An arginine near the end of the target, a bacterial cupin superfamily barrel domain protein, stood out in this binding site. In the starting antibody Fv, it formed a salt bridge with a heavy-chain aspartate while two tryptophans rested against it. All structures and binding outcomes here were predicted by a model, not measured.

Target sequence: MNKHPDSGNLVPGVAHNMTDLVTTQPGAIVSRTLTQTPVGTLTLFAFAEGQALSEHSAPFDAFVQVLAGRAEITIGGEVVSAKAGDLVVMPADIPHAVNAATDMKMLLTMFRTQQPA

Starting design: VH: QVQLQQSGPRLVRPSQTLSLTCAISGDSSSDVIALYSWIRQSPSRGLEWLGRTDLDVDWWNDYAVSVKSRITVNPDTSRNQFTLQLNSVTPEDTALYYCAREEFDRIDLSSRGFVYWGQGTLVTVSS VL: QSALTQPASVSGSPGQSITISCTGTSSDVKNIKLVNWYQQHPDKAPKVLLYETSRRASGVSSRFSGSKSGNTASLTISGLQAEDQADYHCSSYIRGIGYVFGGGTKLTVL

Predicted starting complex, target first:
């Protein structure tokens, strides 16, 4: 699984079409970090069909917004299908995976939250 | 490469607070997010994770349910170190204490586990 | 005791393969998904071998492999060597509890 991060800054005060900011590459996953702070990140992804982020967990709440195509997202063993316009919540510390059912673009938003007591 | 260097007293009386410090040095990779933990080891309990902190988000912590009523892990970002405070100790808290750095891939958030460990500090809780 | 159960000891001869199991044994851990494995030589800190069940840490020999079936993770060491003699610990993060470690397995190379 190939990851090709792009760290270019966006021009402030201009509207950007997110699907234009990242380009699908055959057999690969391409990422572009839009902003990164200690408390949160916004990252764009473009998946070729059949590519996947394998199952993992992390201490961040994450939100996937599908921008184009379709994804199959596994969260705690349950599969959720998502298409363009859909939002999926991936709670902190719950194992999850993302599979591209088609060529697919998504925005990943993640941020730090307090651990439940 | 990252190095973790521990310091603190090796003998603590029952009912007192156990305090240890872990200093972090060396080059860290920009491709990971790091969290910092305290882990202890004893013959009767094996390895026990106690809690973790984020040096860049000083209000965030995560504590083992077994000790959360007694534990504080404090980041000290200005000194690039973090501390353990374990209150109201008993002889059952006698153990070899480690600090450890947990790493996550910055992009896909995959965990790499506890990649770096301190040298260990044997703490005896005894009258 | 430990929410992750490992055999107390395993032995093998040089060149053989051995497997160390790690099983979630309580209702809180019966559905473990991601397991880390650590090697610990006497008087040394643990060293990460595998993360996310099957991925090798940097510099770890391909003789070490990991898998999971149901609620049991397995560490397999092929082509045993004398330096593989050590304690091996599994670990998993359980939301609501924290990291848990198995009780450890002492591997003896005969």
């Amino acid at each position: 699984m190939n990851k090709h991060p792009d760290s270019g800054n966006l021009v402030p005060g201009v509207a950007h079409n997110m699907t234009d900011l990242v380009t699908t590459q055959p057999g690969a996953i391409v990422s572009r970090t839009l902003t990164q702070t200690p408390v949160g990140t916004l990252t764009l992804f473009a998946f070729a069909e059949g590519q996947a982020l394998s199952e993992h967990s992390a201490p961040f709440d994450a939100f996937v917004q599908v921008l184009a195509g379709r994804a199959e997202i596994t969260i705690g063993g349950e599969v959720v299908s998502a298409k363009a316009g859909d939002l999926v919540v991936m709670p902190a510390d719950i194992p999850h995976a993302v599979n591209a059912a088609t060529d697919m673009k998504m925005l990943l938003t993640m941020f730090r939250t307090q651990q439940p007591a | 490469q990252v190095q973790l260097q521990q310091s603190g007293p090796r003998l603590v009386r029952p009912s007192q607070t156990l305090s240890l410090t872990c200093a972090i040095s060396g080059d860290s990779s920009s491709d990971v997010i790091a969290l910092y933990s305290w882990i202890r080891q004893s013959p009767s309990r094996g390895l026990e994770w106690l809690g973790r902190t984020d040096l860049d988000v000083d209000w965030w912590n995560d504590y083992a349910v077994s000790v959360k009523s007694r534990i504080t892990v404090n980041p000290d970002t200005s000194r690039n170190q973090f501390t353990l405070q374990l209150n109201s100790v008993t002889p059952e808290d006698t153990a070899l204490y480690y600090c450890a750095r947990e790493e996550f891939d910055r992009i896909d958030l995959s965990s790499r586990g506890f990649v770096y460990w301190g040298q260990g500090t044997l703490v005896t809780v005894s009258s | 005791q430990s929410a992750l159960t490992q055999p107390a000891s395993v032995s093998g001869s040089p060149g053989q393969s051995i497997t160390i199991s790690c099983t979630g044994t309580s209702s809180d851990v019966k559905n473990i998904k991601l397991v880390n494995w650590y090697q610990q030589h006497p008087d040394k800190a643990p060293k990460v071998l595998l993360y996310e069940t099957s991925r090798r840490a940097s510099g770890v020999s391909s003789r070490f492999s990991g898998s999971k079936s149901g609620n049991t993770a397995s560490l397999t060491i092929s082509g045993l060597q004398a330096e593989d003699q050590a304690d091996y610990h599994c670990s998993s993060y359980i939301r609501g509890i924290g990291y848990v470690f198995g009780g450890g397995t002492k591997l003896t190379v005969l």

Numbering runs sequentially along each chain, with no antibody scheme applied.

## Candidate 1: heavy-chain S111G, light-chain R95L

Heavy-chain S111 grazed target S57, while light-chain R95 lay against target D93 and I94. Carrying S111G and R95L, the predicted complex appeared less stable than the start, which remained the working design. No reliable pose emerged, but losing a positive charge beside acidic D93 may have hurt.

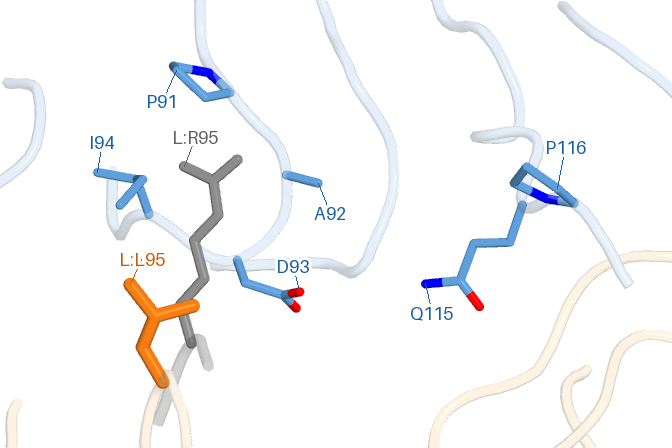
Light-chain R95L near target A92, D93 and I94, with the old side chain gray, the new one orange and target residues blue. Only one of the repeated predictions is pictured each time, with dashes for its possible hydrogen bonds; the text goes by what most predictions agree on, which may be fewer bonds.

## Candidate 2: heavy-chain R106Y, light-chain R55T

Two arginines were replaced: heavy-chain R106, which leaned on target Q36, and light-chain R55, which brushed target S54. Once R106Y and R55T were introduced, the predicted interaction weakened, and both were dropped. The pose was too uncertain to show why.

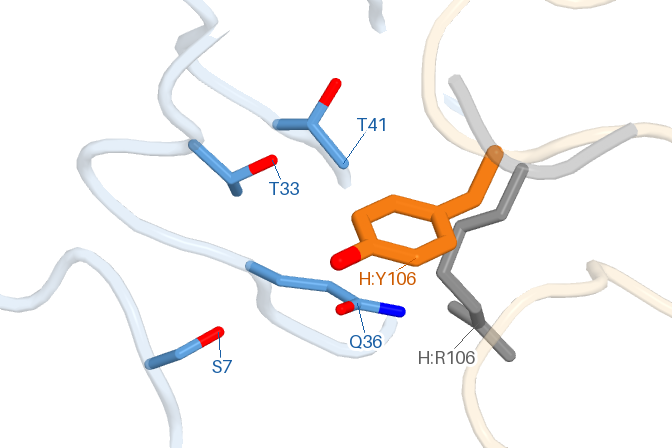
Heavy-chain R106Y with target T33, Q36 and T41.

## Candidate 3: light-chain L34F

Light-chain L34, in CDR-L1, nestled among target E55, H56, S57 and P95. The L34F variant showed far poorer predicted binding and was discarded. Its new contacts could not be trusted, but a rigid ring may be too bulky for a spot that accommodated leucine.

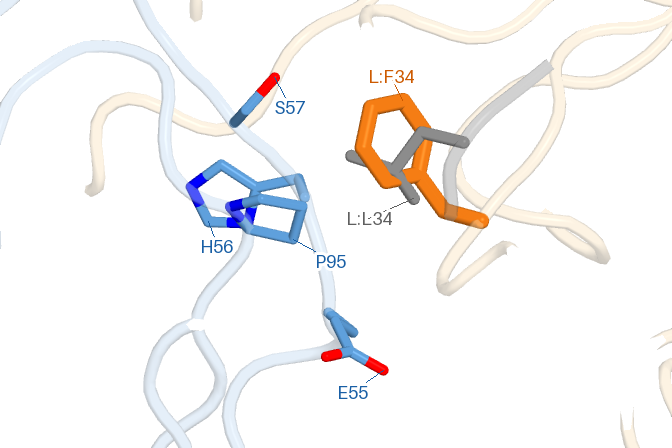
Light-chain L34F among target E55, H56, S57 and P95.

## Candidate 4: heavy-chain D56E and R106F

Heavy-chain D56 touched target P38, and heavy-chain R106 met target Q36. Carrying the longer acid of D56E and the ring of R106F, the modelled complex appeared much less stable than the working design. Neither was kept, and without a dependable pose the cause stayed open.

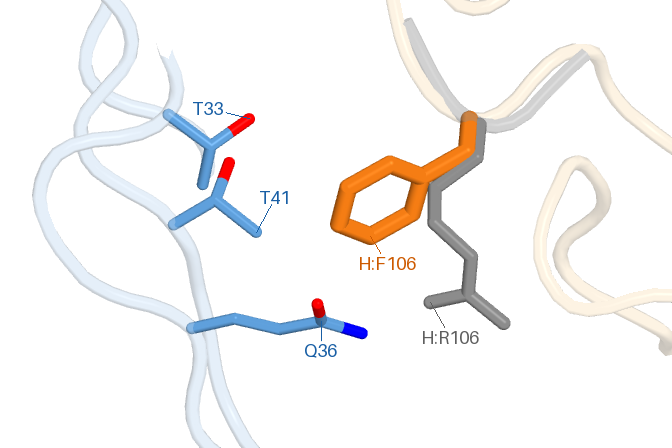
Heavy-chain R106F beside target T33, Q36 and T41.

## Candidate 5: heavy-chain L109G, light-chain R95K

Heavy-chain L109, in CDR-H3, pressed against target A58, F60 and M110, while light-chain R95, in CDR-L3, met target D93 and I94. Once L109G and R95K were introduced, the predicted interaction strengthened, and this became the working design.

The glycine only skimmed target H56 through P59 and M110. The lysine kept arginine's charge and contacts and added a hydrogen bond to the backbone of target A92. Elsewhere, light-chain R55 gained a hydrogen bond to target S54, though some heavy-chain packing on target A58 and P59 disappeared. Less crowding under CDR-H3, the new bonds, or both could explain the gain.

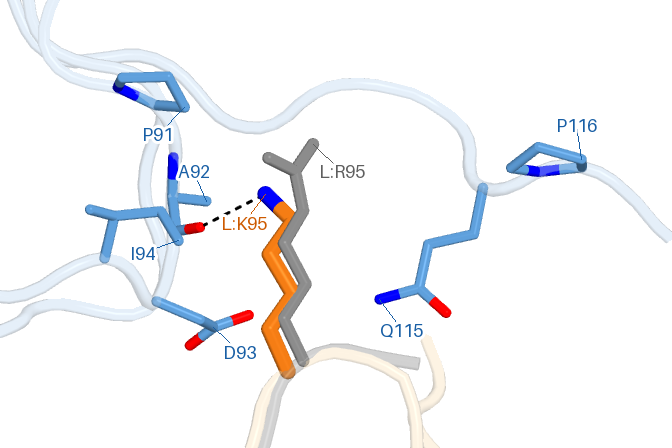
Light-chain R95K beside target A92, D93 and I94.

## Candidate 6: heavy-chain R106Y, light-chain Y93R

Heavy-chain R106 rested on target Q36, and light-chain Y93 on target D93. The variant with R106Y and Y93R showed far poorer predicted binding and was set aside. An arginine near an aspartate might suggest a salt bridge, but there was no credible pose to support one.

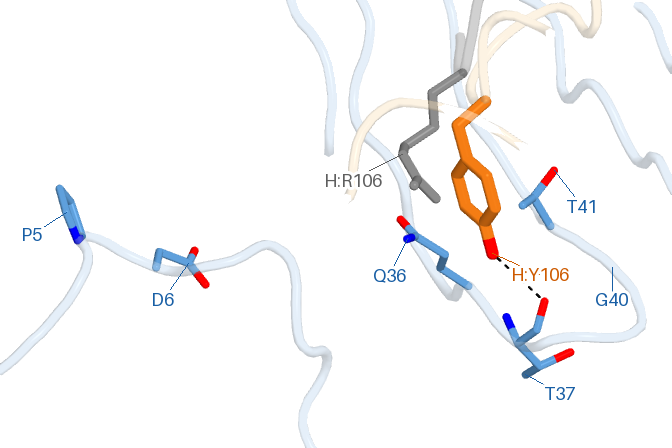
Heavy-chain R106Y near target Q36, T37 and T41.

## Candidate 7: heavy-chain L35D, light-chain L34H

Two leucines gave way to polar residues: heavy-chain L35, against target P59, and light-chain L34, against target E55, H56, S57 and P95. Carrying L35D and L34H, the predicted complex appeared far less stable, so the working design stood.

The aspartate formed a salt bridge with target R112, and the histidine hydrogen-bonded to the backbone of target E55. However, the leucines' packing was lost, along with the bond to target S54. Polar groups must shed water to enter an interface, and the new bonds probably did not repay that cost.

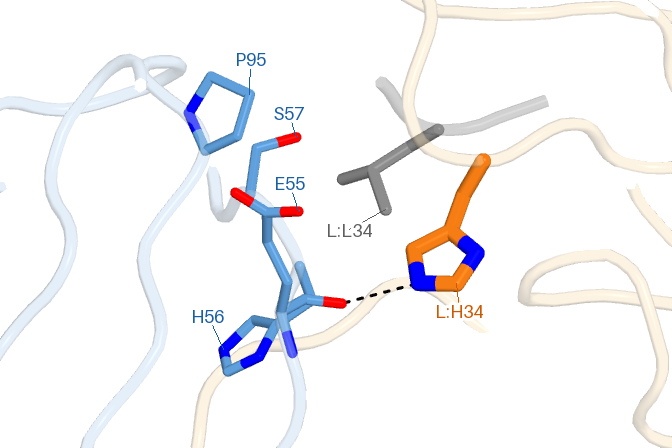
Light-chain L34H with target E55, H56, S57 and P95.

## Candidate 8: light-chain K33D and R55I

Light-chain K33 lay along target E55 and P95, and light-chain R55 hydrogen-bonded to target S54. Once K33D and R55I were introduced, the computed interaction weakened, and neither was retained. The aspartate still touched P95 but put a negative charge near E55, while the isoleucine found no lasting contact. Repulsion and the missing bond were both plausible causes.

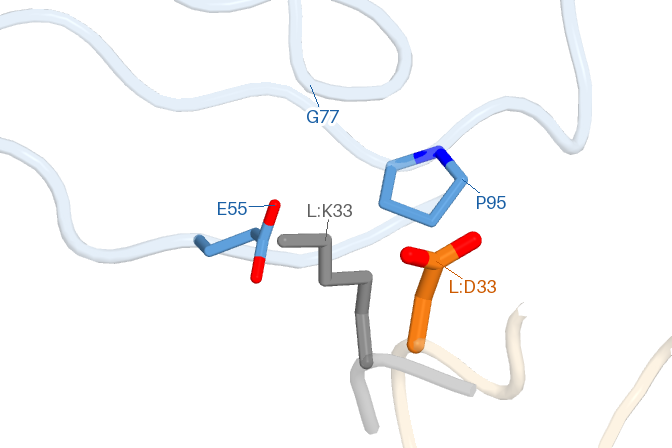
Light-chain K33D near target E55, G77 and P95.

## Candidate 9: heavy-chain R106F, light-chain K33F

Phenylalanines replaced heavy-chain R106, beside target Q36, and light-chain K33, beside target E55 and P95. The variant showed essentially unchanged predicted binding, and the working design stayed.

Both rings kept the old contacts. Heavy-chain F106 also reached target T33, and light-chain F33 reached target G76 and G77, so broader contact brought no clear benefit. Tolerance of R106F here cast suspicion on D56E in candidate 4, although the backgrounds differed.

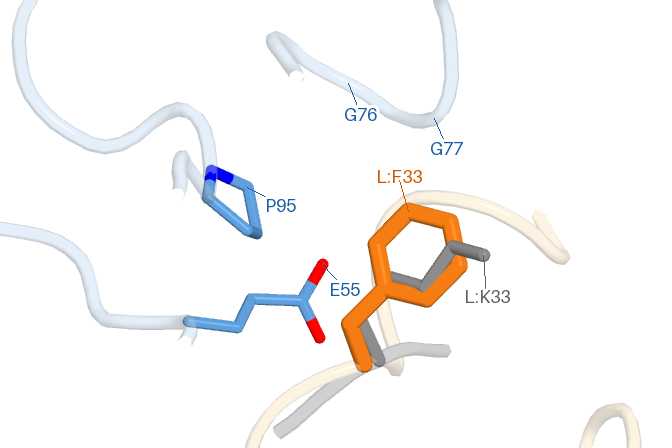
Light-chain K33F with target E55, G76, G77 and P95.

## Candidate 10: heavy-chain V57Y and F104V

Heavy-chain V57 sat against target P38 and V39, and heavy-chain F104 against target P59. Carrying V57Y and F104V, the modelled complex appeared much less stable, and the pair was rejected. The antibody could not be placed reliably, leaving crowding by tyrosine and loss of the ring on P59 as guesses.

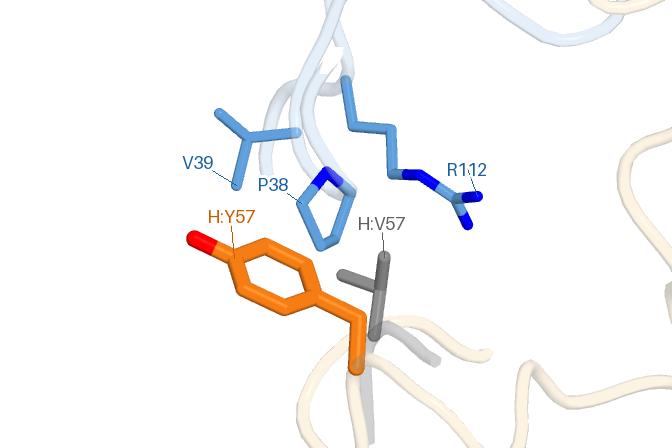
Heavy-chain V57Y near target P38, V39 and R112.

## Candidate 11: heavy-chain W60V, light-chain L34T

Heavy-chain W60 lay against target R112, and light-chain L34 against target E55 through S57 and P95. Once W60V and L34T were introduced, the predicted interaction weakened, and both were left behind.

The valine only brushed target Q114, and the threonine scarcely reached target E55 and H56. The pose shifted, giving heavy-chain D56 a salt bridge to target R112 but breaking the one between heavy-chain R52 and target D93. The larger side chains may have helped keep the antibody seated.

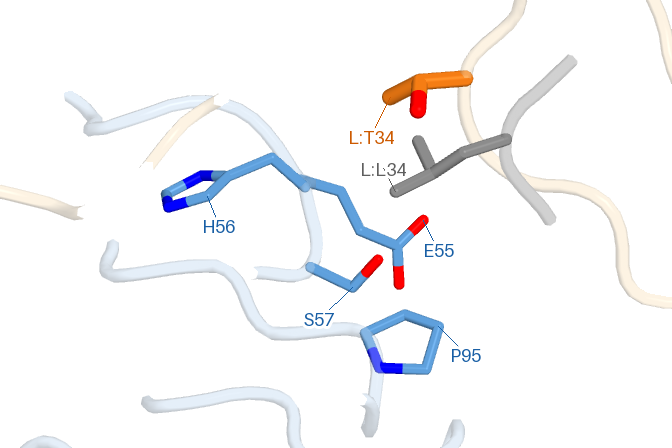
Light-chain L34T beside target E55, H56, S57 and P95.

## Candidate 12: heavy-chain D58K and D108I

Heavy-chain D58 had no consistent target contact, whereas heavy-chain D108 touched target H56 and made a backbone hydrogen bond to it. The variant with D58K and D108I showed better predicted binding and became the working design.

The isoleucine settled against target F45 and H56, and heavy-chain R106 gained a backbone hydrogen bond to target Q36. A hydrophobic side chain probably suited those aromatic neighbours better than an acid. The lysine made no steady contact, but an effect through its charge remained possible.

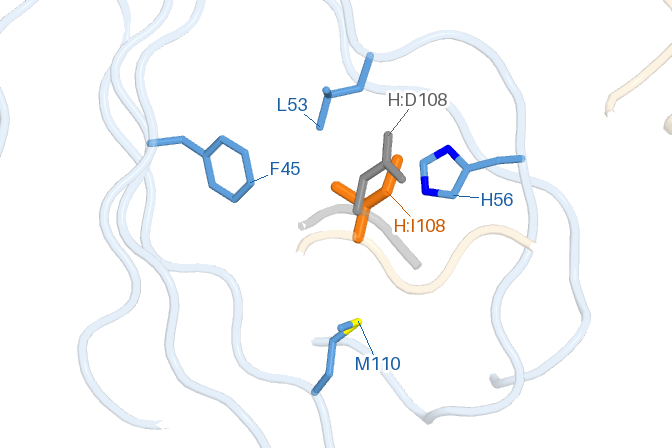
Heavy-chain D108I among target F45, L53, H56 and M110.

## Candidate 13: heavy-chain L35I and G109Y

Heavy-chain L35 rested on target P59, and heavy-chain G109 skimmed target S57 through P59 and M110. Carrying L35I and G109Y, the predicted complex appeared far less stable, and neither was adopted.

The isoleucine touched target P59 and F60, and the tyrosine reached target T41, F60, M110 and R112, while heavy-chain W59 lost target T113. These mostly richer contacts did not explain the drop, though the bulky tyrosine may have strained the loop.

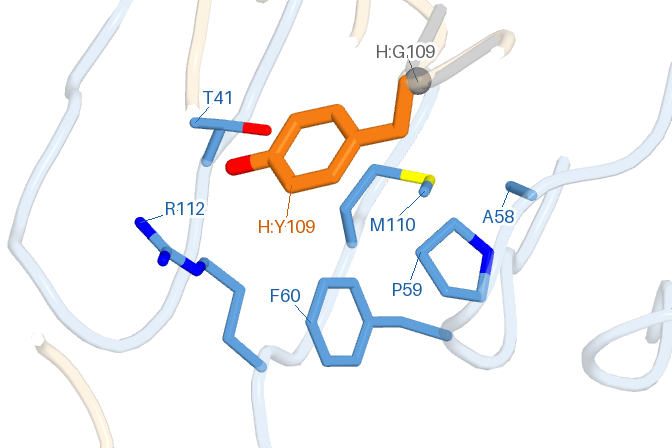
Heavy-chain G109Y with target T41, F60, M110 and R112.

## Candidate 14: heavy-chain I33F

Heavy-chain I33, in CDR-H1, touched target F60. Once I33F was introduced, the predicted interaction strengthened, and the mutation was kept. The ring spanned target P59 and F60, and heavy-chain N61 gained a backbone hydrogen bond to target Q114. This mutation came alone, so the gain was its own, probably because a flat aromatic face suits both proline and phenylalanine.

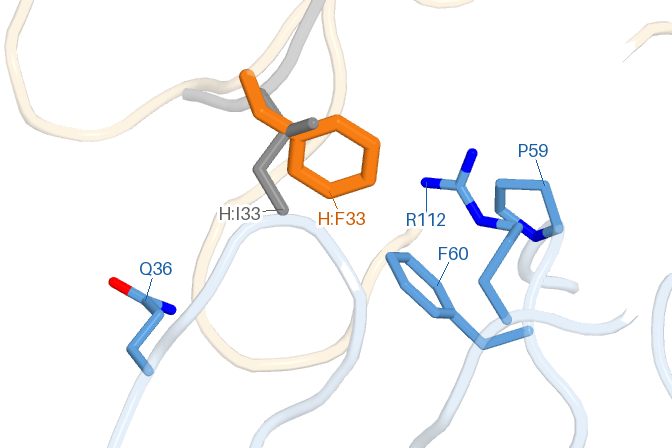
Heavy-chain I33F near target Q36, P59, F60 and R112.

## The resulting design

Candidate 14 was the best overall, predicted to bind far better than the start. It carried heavy-chain I33F, D58K, D108I and L109G, plus light-chain R95K.

Final design: VH: QVQLQQSGPRLVRPSQTLSLTCAISGDSSSDVFALYSWIRQSPSRGLEWLGRTDLDVKWWNDYAVSVKSRITVNPDTSRNQFTLQLNSVTPEDTALYYCAREEFDRIIGSSRGFVYWGQGTLVTVSS VL: QSALTQPASVSGSPGQSITISCTGTSSDVKNIKLVNWYQQHPDKAPKVLLYETSRRASGVSSRFSGSKSGNTASLTISGLQAEDQADYHCSSYIKGIGYVFGGGTKLTVL

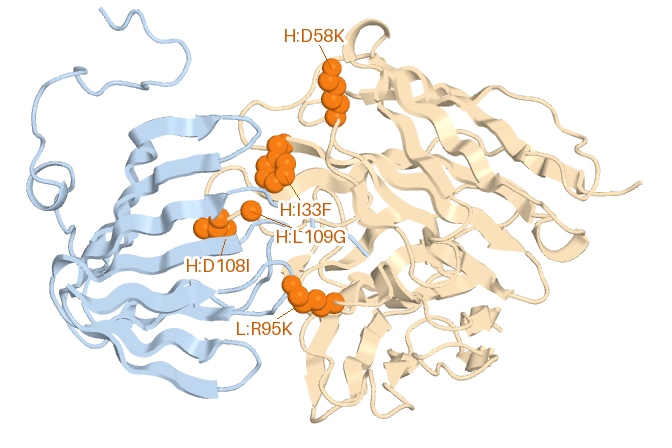
The whole final complex, with the target pale blue, the binder pale orange and side chains that differ from the start as orange spheres.

## What this target wants

The predictions favored hydrophobic side chains sized to their spots. The clearest cases were a phenylalanine at heavy-chain 33, over target P59 and F60, and a leucine at light-chain 34, against target E55 through S57 and P95. Paired mutations also supported a hydrophobic residue at heavy-chain 108 near target F45, glycine at heavy-chain 109, and lysine at light-chain 95 beside target A92 and D93.

Around these, the favored design kept heavy-chain D54, W59 and W60 on target R112, heavy-chain R52 paired with target D93, and light-chain R55 bonded to target S54, though none was tested alone.

The predictions argued against phenylalanine at light-chain 34 and, less directly, against polar replacements for the packed leucines, bulk at heavy-chain 57 or 109, and negative charge beside target E55. Extra contacts or a new salt bridge were not enough to guarantee better predicted binding.